Q: The target is the molybdopterin synthase sulfur carrier subunit from Bacillales.

Target sequence: MESKIKVLCFADLGEKLGRSLEIPAETDLTAAELRQRVIKLYPQFQSDLQSCLIAVNQEYATGETMVNTGDEIAFIPPVSGG

Starting minibinder: SSNKVKKALKKFKKRAKKEGIEDEEVIYLALVIILNAEKYLLDPGGSSARENLRNIIKTASRIKNPFLKDDAKEIKKALKEALKALEKAAQ

The predicted pose of the binder on its target:
């Protein structure tokens, strides 16, 4: 069984990276480590990715929150405009 | 004031789960509200609190979904009170 974490990307982040990413996860990751792995894959969007909040199973994740395969992970960029 | 935000958030989360919303934009806006509110509640006096509250207030104003708009207005009202208090304390 492949260990991959599914990441949902919303709003313009989804248009830039794709609405759903699969990130290899051979070991347990924190949300901060997951963010850094996505940045490594998309360094041109580092600023966008660092501005996102991360949801784990529809709840706010700190950088310390553990992420497992099977969790629903979402990167939520700030709402633009206003 | 943070207790009012917590109560309003609990109602909003319950409504959002109950209605089974599938509209991607509405889901995104709901998640923005939920995540910024939960972040605010973890540290209501922190340096990011005002920004979190402003993001929620702006986002709540954009929800037109008939099942969520009243709960979003309730959160917005509680947040405006909290934001006003924080802005006054920063002067």
């Amino acid at each position: 069984m492949e260990s991959k974490i599914k990441v949902l990307c919303f709003a313009d982040l989804g248009e830039k990276l794709g609405r759903s990413l699969e990130i290899p996860a051979e070991t347990d990751l924190t949300a901060a480590e997951l963010r850094q792995r996505v940045i490594k894959l998309y360094p041109q969007f580092q600023s966008d990715l660092q501005s996102c909040l991360i949801a784990v199973n529809q709840e706010y994740a700190t950088g310390e929150t553990m992420v497992n395969t099977g969790d629903e992970i979402a990167f939520i960029p700030p709402v633009s405009g206003g | 004031s943070s207790n009012k935000v917590k109560k309003a958030l609990k109602k909003f989360k319950k409504r959002a789960k109950k209605e089974g919303i599938e509209d991607e934009e509405v889901i995104y806006l709901a998640l923005v509200i939920i995540l910024n509110a939960e972040k605010y509640l973890l540290d209501p006096g922190g340096s990011s609190a005002r920004e979190n509250l402003r993001n929620i207030i702006k986002t709540a104003s954009r929800i037109k979904n008939p099942f969520l708009k009243d709960d979003a207005k309730e959160i917005k009202k509680a947040l405006k009170e909290a934001l006003k208090a924080l802005e006054k304390a920063a002067q």

Every structure and outcome here is a computed prediction, not a laboratory measurement.

Do the binder substitutions Val32→Gln and Arg62→Lys damage binding?

A: They do; predicted binding suffers, so the parent sequence stays. Gln32 keeps valine's contacts with target Ile76 and Val79 and adds a hydrogen bond to the target's Pro77 backbone, while Lys62 still meets target Val79. Burying a polar amide may cost more than the bond repays, but either substitution could be responsible.

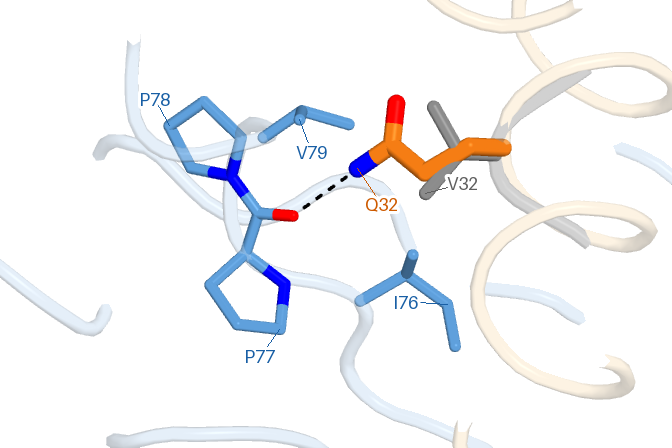
Val32→Gln beside target Ile76, Pro77 and Val79, with the old side chain gray, the new one orange and target residues blue. Dashes in these pictures mark polar contacts in a single prediction; only those that persist from model to model count as bonds in the text.

Q: Do Ala16→Phe and Tyr28→Trp impair binding?

A: No, predicted binding improves, and both are carried forward. In helix 2, Trp28 keeps tyrosine's contacts with target Phe10, Ala11, Pro77 and Val79, but loses target Ile76 and the hydrogen bond to target Pro78. In helix 1, Phe16 just grazes target Gln58. These contacts don't readily explain the gain.

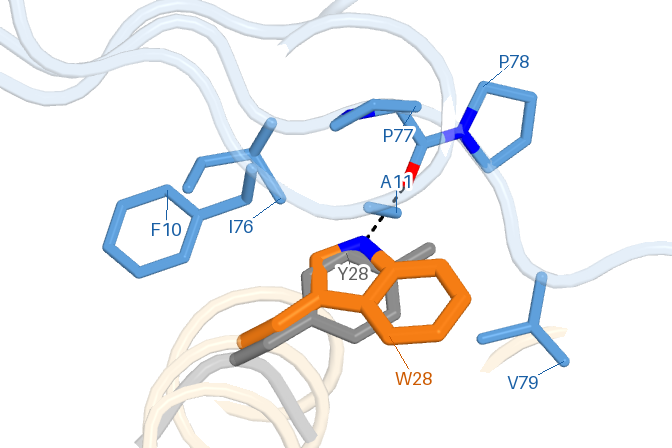
Tyr28→Trp among target Phe10, Ala11 and Ile76 to Val79.

Q: Will Trp28→Tyr and Leu79→Ala let the binder engage more strongly?

A: Yes, more strongly in the prediction, and this mutant becomes the parent sequence. Tyr28 regains target Ile76 and hydrogen-bonds to the target backbone at Pro78 and Val79 as well as Pro77. Binder Lys13 also gains a salt bridge to target Glu59. Binder position 79, in helix 4, has no lasting target contact either way, but the credit cannot be divided.

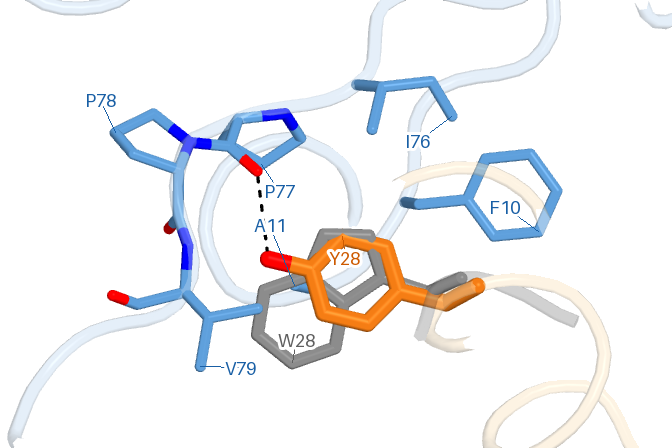
Trp28→Tyr among target Phe10, Ala11 and Ile76 to Val79.

Q: Does Glu24→Asp make this a weaker binder?

A: No, predicted binding is about the same, and Glu24 stays. Both acids form a salt bridge from helix 2 to target Arg19, so the shorter reach seems sufficient.

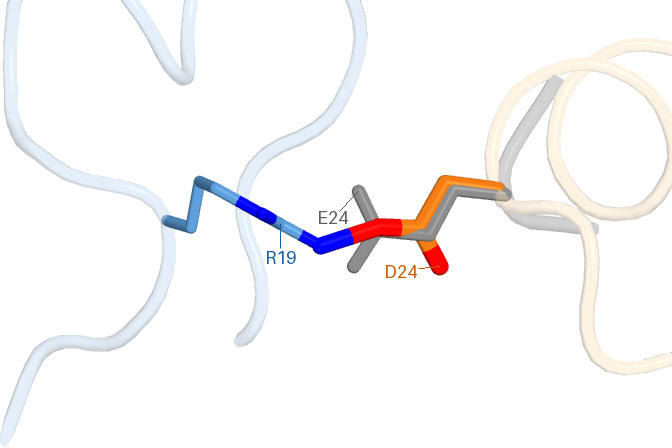
Glu24→Asp beside target Arg19.

Q: Does Asn55→Gln damage binding?

A: It doesn't; modelled binding improves, and Gln55 joins the parent sequence. Asparagine at this helix 3 position has no stable target contact, whereas glutamine rests against target Pro78 and hydrogen-bonds to the target's Val79 backbone. The extra methylene probably supplies the reach. Binder Tyr28 and Lys58 give up their own bonds to that residue.

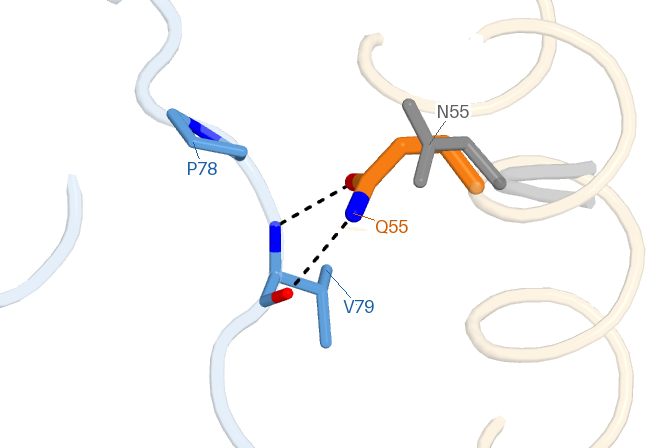
Asn55→Gln beside target Pro78 and Val79.

Q: Do Glu38→Tyr and Arg62→Asp impair binding?

A: Yes, predicted binding is impaired, and neither is kept. In helix 2, Tyr38 still lies against target Tyr60 but trades glutamate's bond to that residue's backbone for one to target Glu59. In helix 3, Asp62 loses arginine's contact with target Val79, perhaps because it is too short. Either loss could matter.

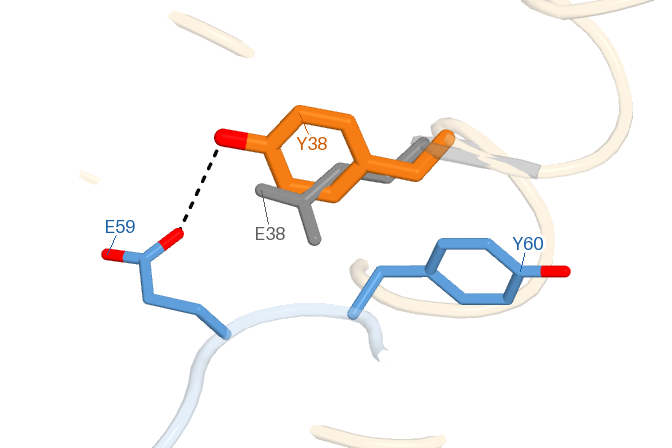
Glu38→Tyr beside target Glu59 and Tyr60.

Q: Will Glu24→Tyr give a stronger hold on the target?

A: No, the computed hold is about as strong, so Glu24 remains. Tyrosine replaces the salt bridge with packing against target Phe10 and Arg19 and a hydrogen bond to the target's Cys9 backbone. The exchange appears roughly even.

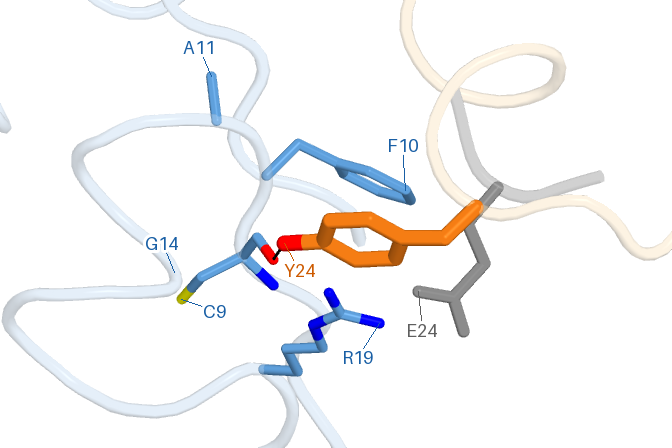
Glu24→Tyr near target Cys9, Phe10 and Arg19.

Q: Do Tyr28→Val and Lys58→Leu weaken the binder?

A: Yes, it is predicted to be far weaker, and the parent sequence stands. Of tyrosine's partners, Val28 retains only target Phe10, while binder Ile27 and Leu31 lose touch with that ring. Leu58 drops lysine's contacts with target Val79, Gly81 and Gly82. Both substitutions plausibly loosen the grip on the target's C-terminal tail.

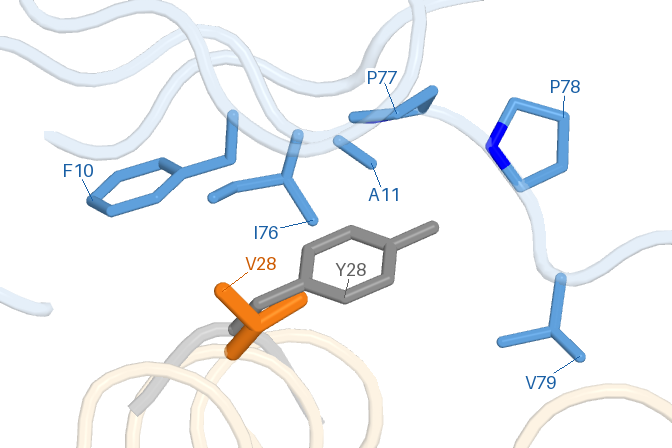
Tyr28→Val among target Phe10, Ala11 and Ile76 to Val79.

Q: Is binding damaged by Tyr28→Met with Ile34→Thr?

A: It is; predicted binding suffers badly, and both are set aside. Met28 reaches only target Phe10 and loses the backbone bonds to target Pro77 and Pro78. Binder position 34 merely brushes target Gln58 before and after, so the missing tyrosine is the likelier cause, though it isn't isolated.

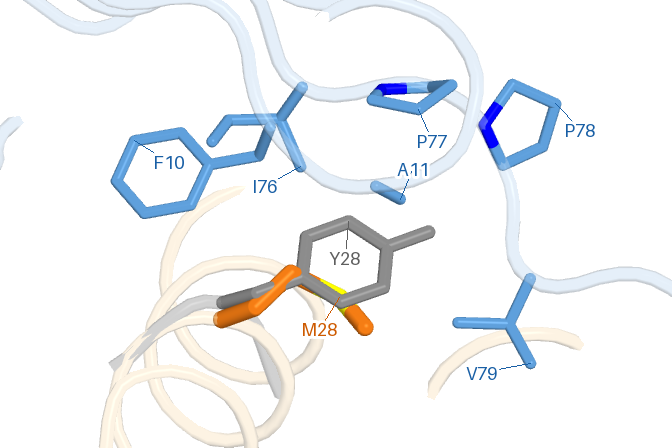
Tyr28→Met among target Phe10, Ala11 and Ile76 to Val79.

Q: Do Gln55→Asn and Lys76→Val impair binding?

A: Yes, modelled binding is impaired, so the parent sequence is retained. Asn55 loses the contact with target Pro78 and the bond to the target's Val79 backbone, which binder Lys58 picks up. Binder position 76, in helix 4, makes no consistent target contact in either form. That fits the idea that glutamine's length matters.

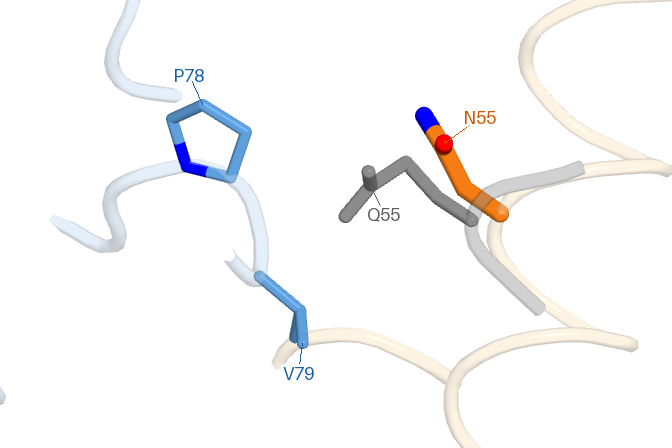
Gln55→Asn beside target Pro78 and Val79.

Q: Will Tyr28→Phe and Glu38→Trp let the binder engage more strongly?

A: No, far less strongly in the prediction, and neither is adopted. Phe28 keeps all of tyrosine's packing but, lacking the hydroxyl, loses the bonds to target Pro77 and Pro78. Trp38 likewise stays against target Tyr60 without bonding to its backbone. Packing alone seems insufficient at one or both positions.

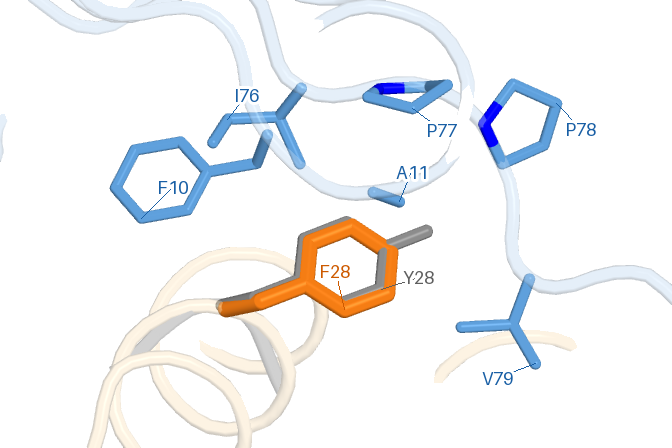
Tyr28→Phe among target Phe10, Ala11 and Ile76 to Val79.

Q: Does Tyr28→Trp alone make a weaker binder?

A: No, predicted binding is essentially unchanged, and Tyr28 stays. Tryptophan gives up target Ile76 and the bond to target Pro78, but still covers target Phe10, Ala11 and Val79 and bonds to the target's Pro77 backbone. An aromatic ring with a hydrogen-bond donor may be the shared requirement. This also hints that the earlier gains owe something to Ala16→Phe and Leu79→Ala, though neither appears alone.

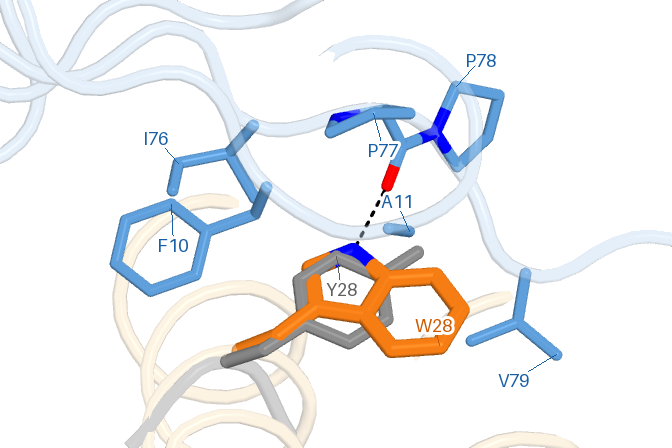
Tyr28→Trp among target Phe10, Ala11 and Ile76 to Val79.

Q: Do Val32→Phe and Lys39→Leu damage binding?

A: They do; computed binding falls sharply, and both are dropped. These helix 2 positions keep their partners and add target Leu53, with Phe32 also reaching target Pro78. However, binder Gln55 loses its hold on target Pro78 and Val79. The bulky ring may crowd it out, although removing lysine's charge could also contribute.

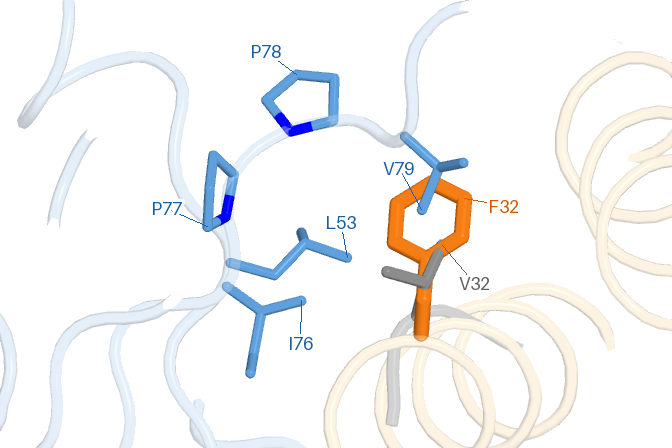
Val32→Phe near target Leu53 and Ile76 to Val79.

Q: Do Tyr28→Met and Arg62→Thr impair binding?

A: Yes, predicted binding is severely impaired, leaving the parent sequence in place. Met28 again holds only target Phe10, while Thr62 and nearby binder Thr59 both lose contact with target Val79. That hydrophobic side chain probably loses much of its cover.

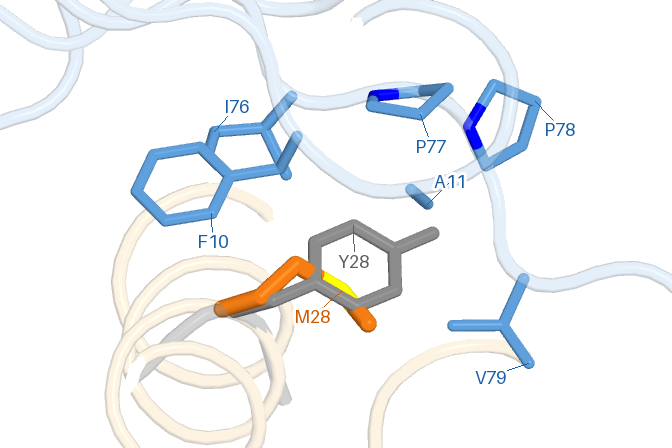
Tyr28→Met among target Phe10, Ala11 and Ile76 to Val79.

Q: Will Phe16→Ala and Leu35→Phe strengthen engagement?

A: No, it is expected to be far weaker, and neither is kept. Leu35, in helix 2, sits against the target's strand residues Leu53, Ile54, Ala55 and Ile76, plus target Tyr60. Phenylalanine leaves the first two and meets the target's loop residues Gln58 and Glu59. Ala16 loses only a glancing contact with target Gln58.

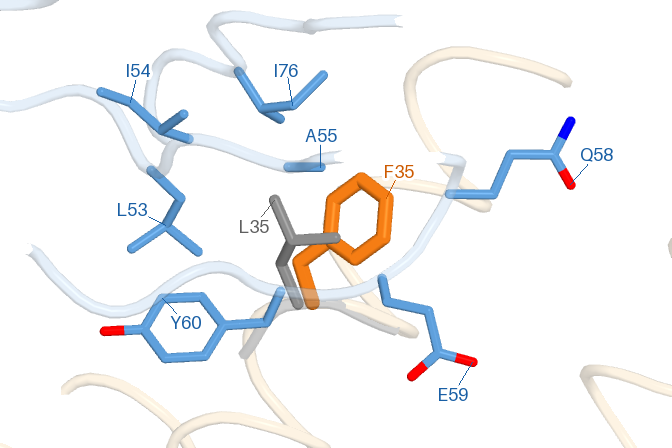
Leu35→Phe near target Leu53 to Ala55, Gln58 to Tyr60 and Ile76.

Q: Does Lys58→Val weaken the binder?

A: No, modelled binding is about level, and Lys58 remains. Valine at this helix 3 position touches only target Gly82, giving up target Val79 and the backbone bond to target Gly81. Those contacts seem to add little, perhaps because the tail's tip is flexible.

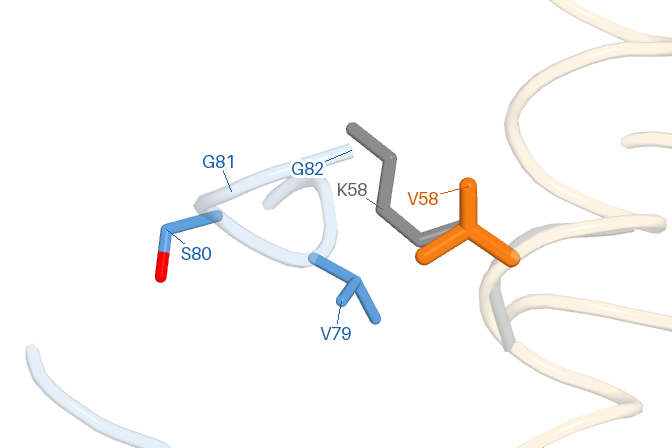
Lys58→Val beside target Val79 to Gly82.

Q: Does Leu35→Phe by itself damage binding?

A: It does; predicted binding suffers greatly, so Leu35 stays. The ring again trades target Leu53 and Ile54 for target Gln58 and Glu59. Binder Ile27, Leu31 and Val32 lose contact with target Phe10, Gln58 and Ile76, respectively. This substitution suffices for a large loss, probably because the rigid ring unseats helix 2.

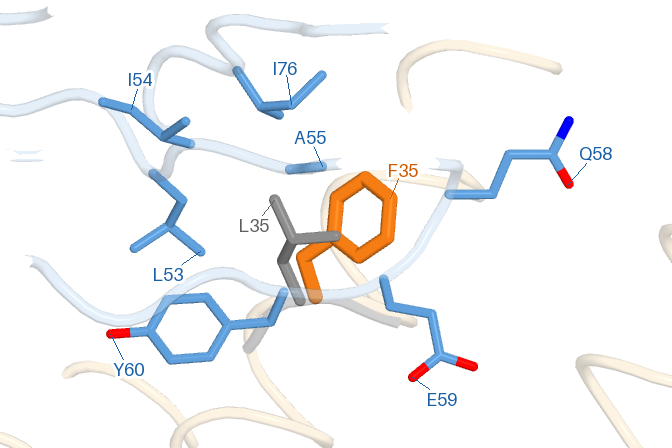
Leu35→Phe near target Leu53 to Ala55, Gln58 to Tyr60 and Ile76.

Q: Which sequence comes out best overall?

A: The one carrying Ala16→Phe, Asn55→Gln and Leu79→Ala. It is predicted to bind far better than the start, with a confidently modelled interface.

Final sequence: SSNKVKKALKKFKKRFKKEGIEDEEVIYLALVIILNAEKYLLDPGGSSARENLRQIIKTASRIKNPFLKDDAKEIKKAAKEALKALEKAAQ

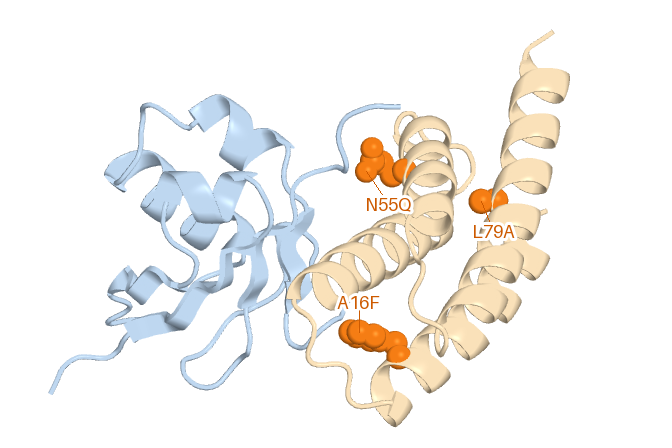
The final complex, with the target pale blue, the binder pale orange and side chains that differ from the start as orange spheres.

Q: What does this target want from a binder?

A: The predictions favor a helix 2 whose Ile27, Leu31, Val32 and Leu35 form an aliphatic face over target Phe10, Leu53 to Ala55 and Ile76. At binder position 28, they favor tyrosine or tryptophan, rings that can also hydrogen-bond to the target's Pro77 backbone. At 55, they favor glutamine, long enough to reach target Pro78 and Val79.

On evidence from paired substitutions only, they also favor the binder's Phe16 and Ala79, its Glu38 and Lys39 against target Tyr60, and its Arg62 against target Val79. Binder positions 24 and 58 look more tolerant.

They disfavor phenylalanine at 35 and, less certainly, glutamine or phenylalanine at 32 and valine, methionine or phenylalanine at 28. New contacts from a bulkier side chain seem a poor bargain when its neighbors lose theirs.